Mutations in a minibinder directed at SufE

The target was the Fe-S metabolism associated protein SufE from Alphaproteobacteria.

Target sequence: MLPPIAEIVDNFAFLEEWEDRHQYLMELGRKLPPLPEEARTEANKVRGCVSQVWLETLVDRAGGTPRLHFRGDSDAHITKGVVAVLIAFFDGRPAADAAKADAFGLFQKLGLSEHLTAQRSNGARAMMERMRSDAARVAEAA

Starting binder sequence: MSLEEELQSLARQIIAAAKAKNKALLKRLYKRFRKVLKKSGGKLSPWKQTGFELFQLYQEYFNR

Folding the sequences together gives this model.
């Protein structure tokens, strides 16, 4: 089970060395629930990632305002950590809020933008754009 | 005192600070632990892993 995003932010603030933050990111990836194989489809695959990344967007309309839930996975340990952070940030938000949420600002705050390779940073951007695009589509259809 | 002896002493103090629920002291001690580890010329995997285990202790006492 993933910790709430506020806990993740506090832990990154406590851990000031990149080596520690990197190990924590891998720990978060290990807490990511395994994505069922039937959800590892081409439709769920995020393009632009060097590693294989799957994101499934689930919509909860029960409260009248659509809320998003996400599942995801990756075949790379550090990328699973990036997926975990993004899920913790986006999960459960109203779709309209998720569509405008500043995941880039989050990554800068955590120091992730400075320490990930360019390919991993582009992959994280692709994941953010996919999540925001799905959210915008859901918000628009409401 | 040797750097390894200093790391061991800091680890004990970190555990005590966690038990006392003293977050500010724990954070300062952890920073000192990392600084001493850097001075050691730090290829010593056991002490790096020990540092992360001490962070996990912080999580247990302060992130509930």
């Amino acid at each position: 089970m993933l910790p709430p995003i506020a806990e993740i932010v506090d832990n990154f603030a406590f851990l000031e060395e990149w080596e520690d933050r990197h190990q924590y990111l891998m720990e978060l990836g290990r807490k990511l629930p395994p994505l069922p194989e039937e959800a590892r489809t081409e439709a769920n695959k995020v393009r632009g990632c060097v590693s294989q990344v799957w994101l499934e967007t689930l919509v909860d309309r029960a409260g009248g305002t659509p809320r998003l839930h996400f599942r995801g996975d990756s075949d790379a340990h550090i990328t699973k950590g990036v997926v975990a952070v993004l899920i913790a940030f986006f999960d459960g938000r109203p779709a309209a809020d998720a569509a405008k949420a500043d995941a880039f600002g989050l990554f800068q705050k955590l120091g992730l933008s400075e320490h990930l390779t360019a390919q991993r940073s582009n992959g994280a951007r692709a994941m953010m754009e996919r999540m925001r695009s799905d959210a915008a589509r859901v918000a628009e259809a409401a | 005192m040797s750097l390894e002896e200093e790391l061991q002493s800091l680890a004990r103090q970190i555990i005590a600070a966690a038990k006392a629920k003293n977050k500010a002291l724990l954070k300062r001690l952890y920073k000192r632990f990392r600084k001493v580890l850097k001075k050691s010329g730090g290829k010593l995997s056991p002490w790096k892993q020990t540092g992360f285990e001490l962070f996990q202790l912080y999580q247990e006492y302060f992130n509930r």

All complex structures were predicted, and every effect on binding was computed from them rather than measured.

1. The first mutant combined R34E and F52Y. Binder Arg34, in helix 2, had formed salt bridges with target Glu19 and Asp20, while binder Phe52, in helix 3, had rested against target Gln23, Tyr24 and Glu27. Predicted association was disfavored relative to the parent sequence, which was kept. No reliable binding pose emerged. Charge repulsion at position 34 was a plausible cause, but the two mutations could not be separated.

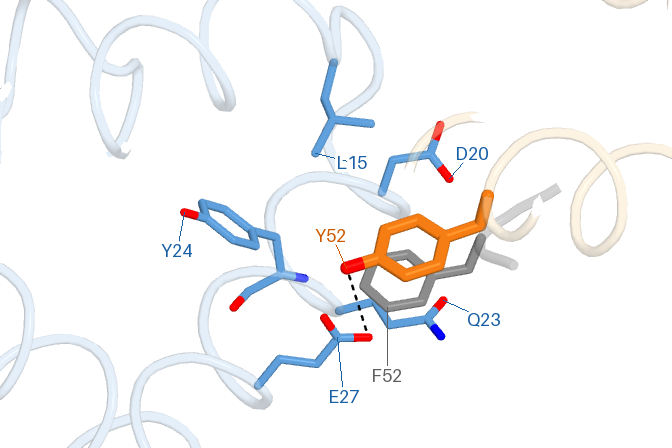
F52Y, with the old side chain in gray, the new one in orange, and target residues including Gln23, Tyr24 and Glu27 in blue. Dashes in these pictures mark polar contacts in a single prediction; some don't hold up in repeat predictions, and the text doesn't count them.

2. R34E was next made alone, reversing the charge that had paired with target Glu19 and Asp20. In this binder, it impaired predicted binding and was discarded. The complex could not be modelled with confidence, probably because a carboxylate now faced an acidic surface.

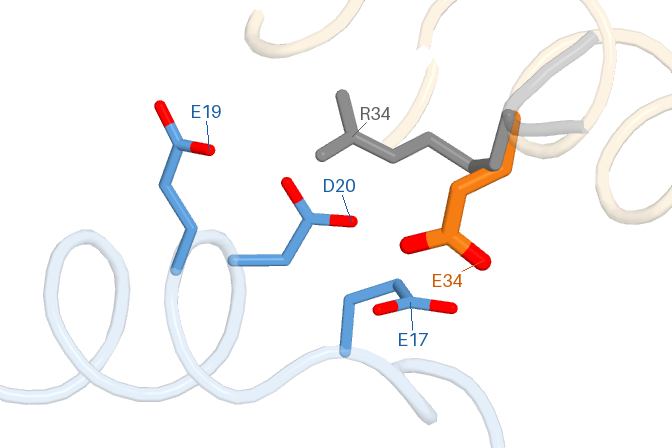
R34E laid onto the parent pose, near target Glu17, Glu19 and Asp20.

3. Y30D and F55Y altered two binder aromatics. Tyr30, in helix 2, had contacted target Phe14 and Leu15 and hydrogen-bonded to Asp20; Phe55, in helix 3, had nestled among target Asn11, Phe14, Leu15 and Tyr24. The variant was expected to lose affinity and was dropped. Its placement was uncertain. Both mutations brought polar groups to a largely hydrophobic patch, and either could have been responsible.

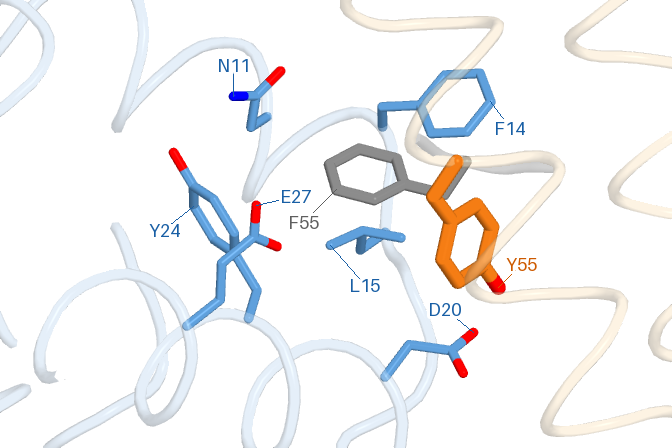
F55Y laid onto the parent pose, near target Asn11, Phe14, Leu15 and Tyr24.

4. K48E and F55L, both in helix 3, replaced a lysine paired with target Glu19 and the ring on the hydrophobic patch. The substitutions were about neutral for predicted affinity, and the parent sequence stayed. In a shifted pose, binder Leu55 kept the partners of the phenylalanine, whereas binder Glu48 only grazed target Gln23. Binder Lys38 gained a salt bridge to target Asp20 as others were lost. Leucine apparently supplied enough nonpolar surface in this setting.

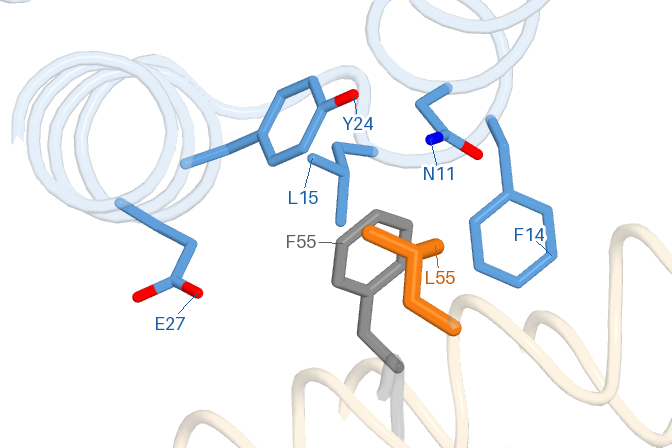
F55L beside target Asn11, Phe14, Leu15 and Tyr24.

5. Y58L was paired with N63I. Binder Tyr58, in helix 3, had hydrogen-bonded to target Asp10 and leaned on Phe14; binder Asn63, in the terminal loop, had brushed target Glu7. The mutant was modelled to engage the target less tightly than the parent sequence and was set aside. No dependable pose was found. Neither new side chain could form hydrogen bonds, so losing the bond to target Asp10 may have contributed.

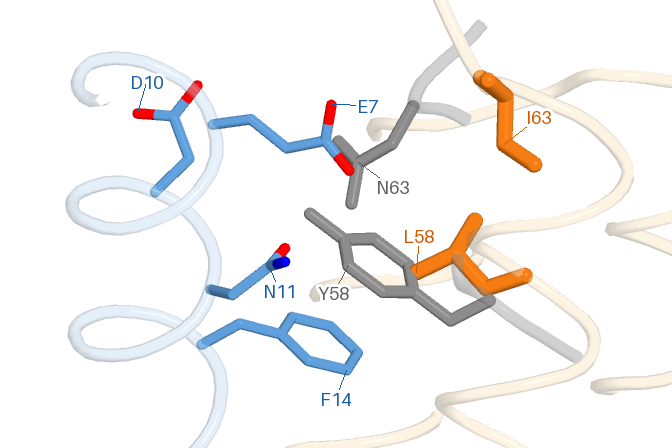
Y58L and N63I with target Glu7, Asp10, Asn11 and Phe14.

6. Y30E and Q56L replaced the tyrosine lying against target Phe14 and Leu15 and a helix 3 glutamine that scarcely reached target Glu27. Computed association was disfavored, so the parent sequence was retained. The new contacts could not be established. As in mutant 3, an acid at position 30 would have sacrificed aromatic packing and approached target Asp20, although neither mutant isolated that effect.

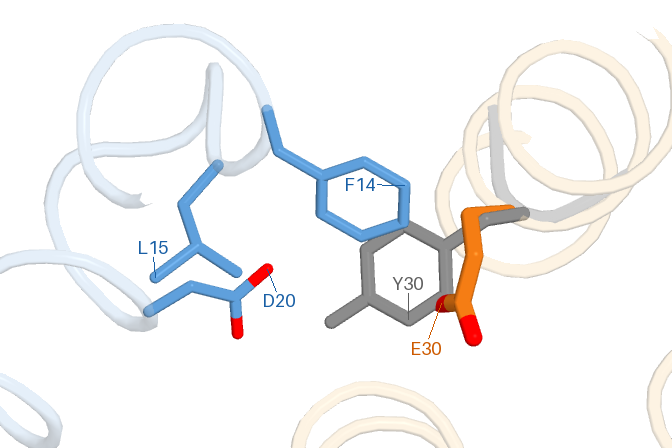
Y30E laid onto the parent pose, near target Phe14, Leu15 and Asp20.

7. R34K and F52N changed the arginine bridging target Glu19 and Asp20 and the ring covering target Gln23, Tyr24 and Glu27. Together they impaired predicted binding and were not kept. The model settled on no trustworthy arrangement. Because charge was conserved, the shorter reach of lysine or the loss of the ring seemed the likelier explanation.

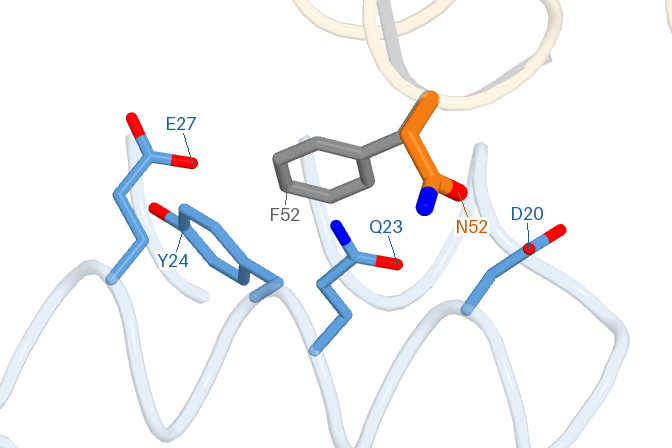
F52N laid onto the parent pose, near target Gln23, Tyr24 and Glu27.

8. G51K added a side chain in helix 3, where glycine had made no steady target contact. The variant was predicted to gain affinity and became the parent sequence. Binder Lys51 formed salt bridges with target Glu17 and Asp20. Binder Arg34 switched from target Glu19 and Asp20 to Glu16, and binder Lys27 paired with target Asp10. A cation suited this acidic cluster, although filling the vacant site and rearranging nearby contacts may also have mattered.

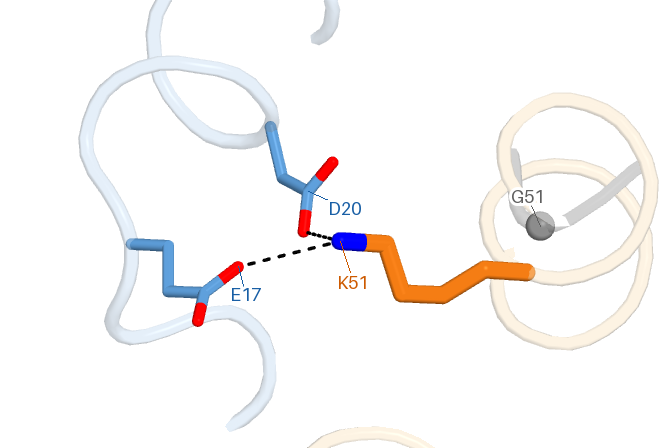
G51K beside target Glu17 and Asp20.

9. R34Q and K51Q replaced the binder cations paired, respectively, with target Glu16 and with Glu17 and Asp20. The substitutions greatly reduced predicted affinity and were rejected. No well-defined complex remained. Glutamine could offer hydrogen bonds but no positive charge, suggesting that polarity alone at both sites was insufficient for the acidic cluster.

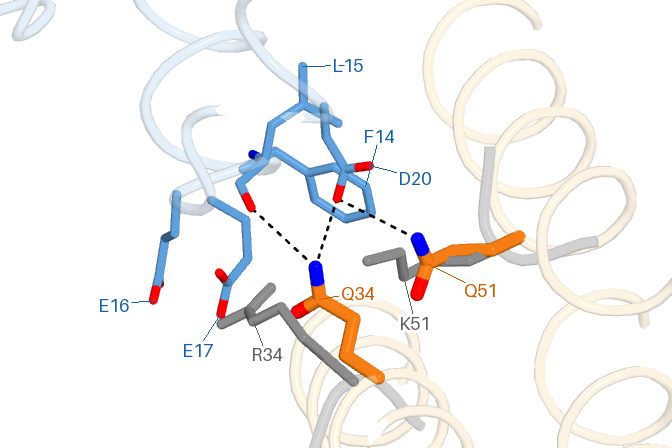
R34Q and K51Q with target Glu16, Glu17 and Asp20.

10. K23E and K38H changed two helix 2 lysines that had made only marginal contact with target Asp10 and Glu17, respectively. The binder bearing them was predicted to engage the target about as tightly as the parent sequence, which was kept. Neither new residue held a steady contact, while binder Lys48 regained its salt bridge to target Glu19. These peripheral charges appeared to contribute little.

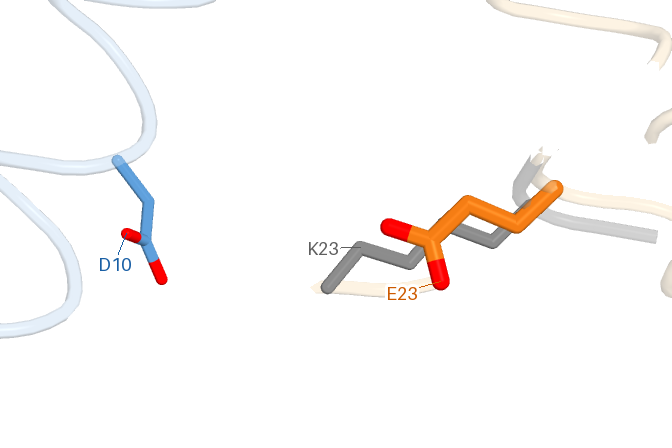
K23E and target Asp10.

11. K48E was combined with F52W. In this parent sequence, binder Lys48 had only skimmed target Glu19, and binder Phe52 had lain against target Gln23. Predicted association was disfavored, and the pair was not adopted. Binder Trp52 reached target Tyr24 as well as Gln23, but binder Glu48 had no steady partner. Binder Lys51 and Gln59 lost their bonds to target Glu17 and Glu27, respectively. Extra negative charge near the acidic cluster may have outweighed the added packing.

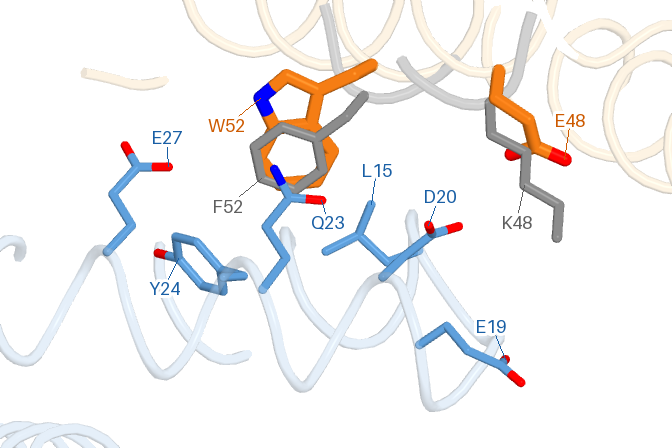
F52W and K48E with target Glu19, Asp20, Gln23 and Tyr24.

12. R34K and Y58W replaced the arginine lying along target Glu16 and Glu17 and the tyrosine contacting target Asp10 and Phe14. They severely impaired modelled binding, and the parent sequence stood. No credible pose was obtained. Charge and aromaticity were preserved, so the guanidinium group, the tyrosine's size and hydroxyl, or both were probably important.

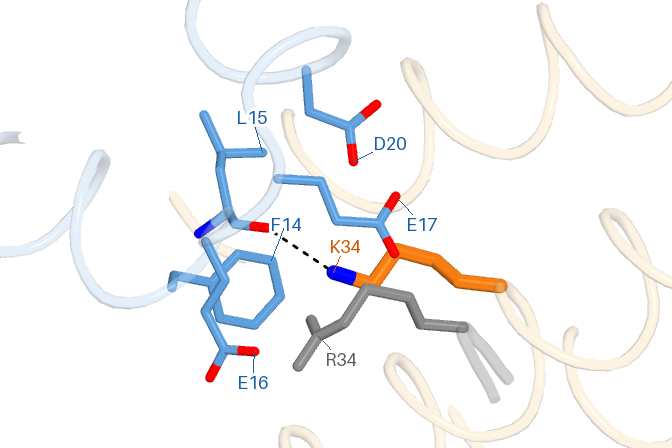
R34K near target Leu15, Glu16 and Glu17.

13. F55Y was made alone, adding a hydroxyl to the ring seated among target Asn11, Phe14, Leu15 and Tyr24. The variant was expected to lose much of its affinity and was discarded. The binder could no longer be placed reliably. The site probably lacked either room or a hydrogen-bonding partner for the hydroxyl.

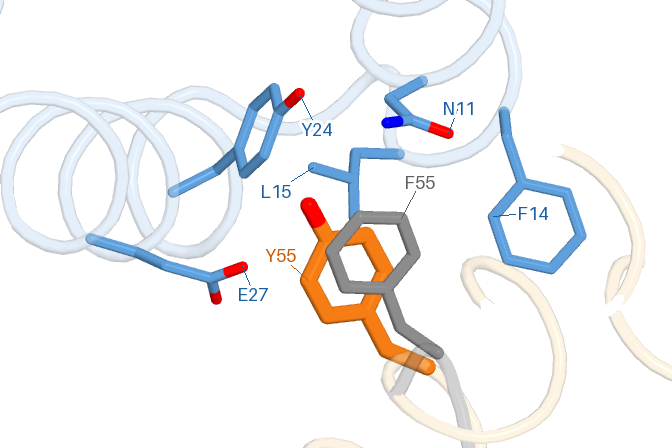
F55Y superimposed on the parent pose, with target Asn11, Phe14, Leu15 and Tyr24.

14. K51P and Q56G removed the lysine bridging target Glu17 and Asp20 and the glutamine lightly touching target Glu27. The substitutions were roughly neutral for computed affinity and were not carried forward. Binder Pro51 just reached target Asp20, and binder Gly56 made no steady contact. Binder Tyr30 recovered contacts with target Leu15 and Asp20, which may have compensated. The salt bridges from position 51 thus appeared replaceable, although the contacts did not explain why two residues that usually destabilize helices were tolerated.

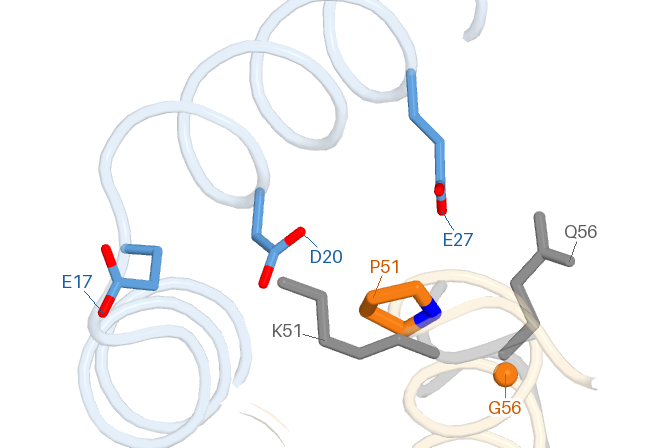
K51P and Q56G with target Glu17, Asp20 and Glu27.

15. K38R and F52W changed the lysine at the edge of target Glu17 and the phenylalanine against target Gln23. This binder was predicted to engage the target more tightly than the parent sequence and replaced it. Binder Arg38 formed a salt bridge with target Glu17, binder Trp52 spread over target Asp20, Gln23 and Tyr24, and binder Arg34 hydrogen-bonded to the backbone of target Leu15. Longer reach and a broader ring could both have helped; comparison with mutant 11 suggested that the accompanying mutation mattered.

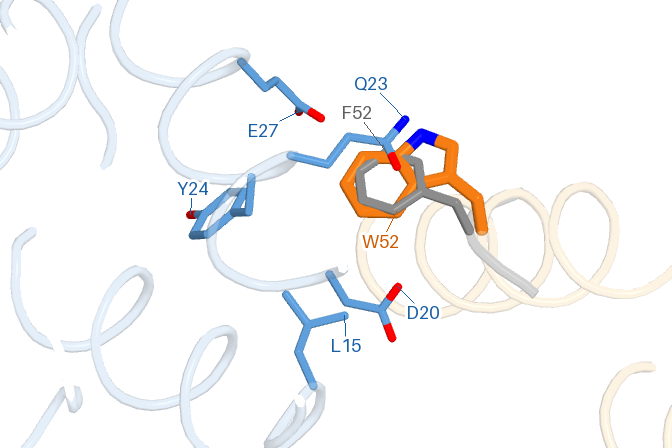
F52W beside target Asp20, Gln23 and Tyr24.

16. N63H altered the loop asparagine, which by then rested on target Glu7 and hydrogen-bonded to Asn11. Predicted association was about on par with the parent sequence, which was retained. Binder His63 kept both partners and added target Asp10, but the backbone of binder Arg64 lost its hydrogen bond to target Glu7. Extra polar contacts at this end apparently brought little net benefit.

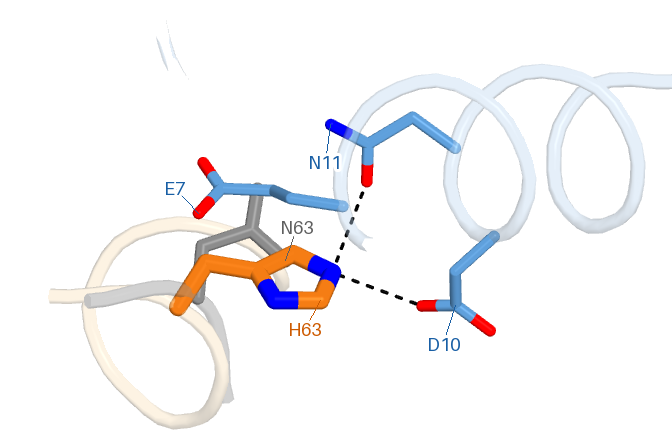
N63H with target Glu7, Asp10 and Asn11.

17. K27E was paired with K51A. Binder Lys27, in helix 2, had formed a salt bridge with target Asp10 and lain across Phe14, while binder Lys51 had bridged target Glu17 and Asp20. The mutations strongly impaired predicted binding and were dropped. The pose became uncertain. Since mutant 14 had tolerated losing Lys51, repulsion between binder Glu27 and target Asp10 was a plausible, though unisolated, cause.

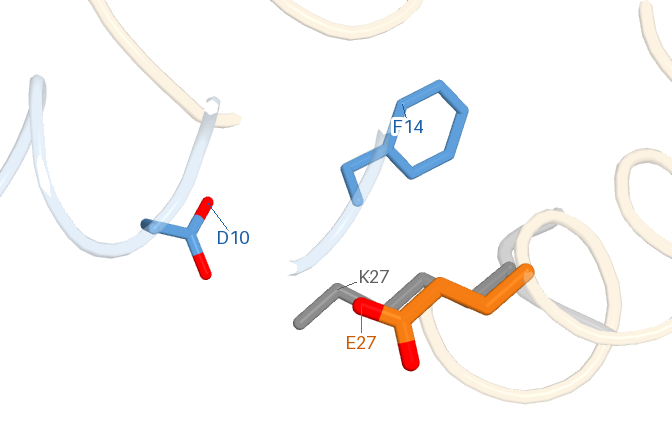
K27E beside target Asp10 and Phe14.

18. F55I replaced the ring contacting target Asn11, Phe14, Leu15 and Tyr24 with an aliphatic side chain. The variant was predicted to suffer a large loss of affinity and was rejected. No convincing complex resulted. Leucine had been tolerated in mutant 4, albeit in another background, so shape probably mattered: β-branched isoleucine places its bulk nearer the backbone and is less suited to helices.

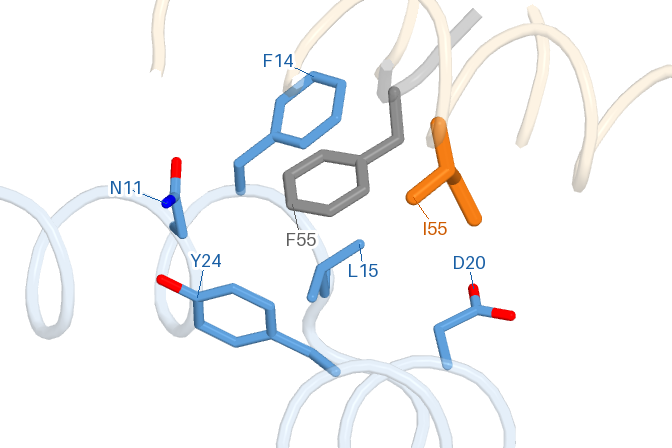
F55I among target Asn11, Phe14, Leu15 and Tyr24.

19. K31R and E60K changed a helix 2 lysine paired with target Glu16 and a helix 3 glutamate with no steady target contact. The substitutions greatly enhanced predicted affinity and were adopted. Binder Arg31 kept the same salt bridge and binder Lys60 had no steady partner, so the contacts did not explain the gain. A more positive net charge or better pairing by arginine may have contributed.

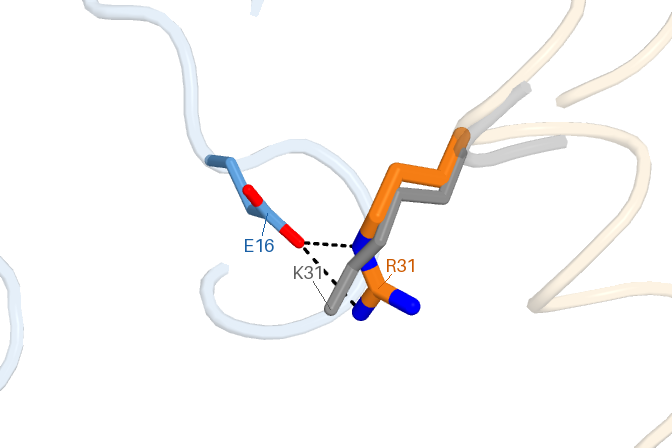
K31R and target Glu16.

The best design was mutant 19, carrying K31R, K38R, G51K, F52W and E60K. Its interface was modelled with confidence, and its predicted binding was far better than that of the starting binder.

Final binder sequence: MSLEEELQSLARQIIAAAKAKNKALLKRLYRRFRKVLRKSGGKLSPWKQTKWELFQLYQKYFNR

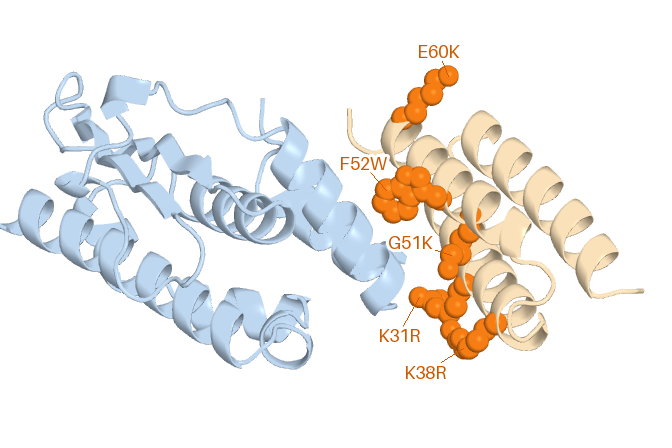
The final complex, with the target in pale blue, the binder in pale orange, and side chains that differ from the start as orange spheres.

Overall, the predictions favored a binder that covered target Phe14, Leu15 and Tyr24 with well-fitted nonpolar side chains and met the surrounding acids with cations. Binder position 55 suited phenylalanine and tolerated leucine in one double mutant, but accepted neither tyrosine nor isoleucine. Binder Tyr30 and Tyr58 lay against target Phe14, the latter also bonding to Asp10, and a large aromatic at position 52 covered target Gln23 and Tyr24, although these three positions were changed only in double mutants.

The favored binder cations were Lys27 toward target Asp10, Arg31 and Arg34 toward target Glu16, Arg38 toward target Glu17, and Lys51 toward target Glu17 and Asp20. Binder positions 23 and 63 appeared more permissive. The predictions argued against replacing binder Arg34, against acids at binder positions 27, 30 and 34, and against removing the charges at positions 34 and 51 together.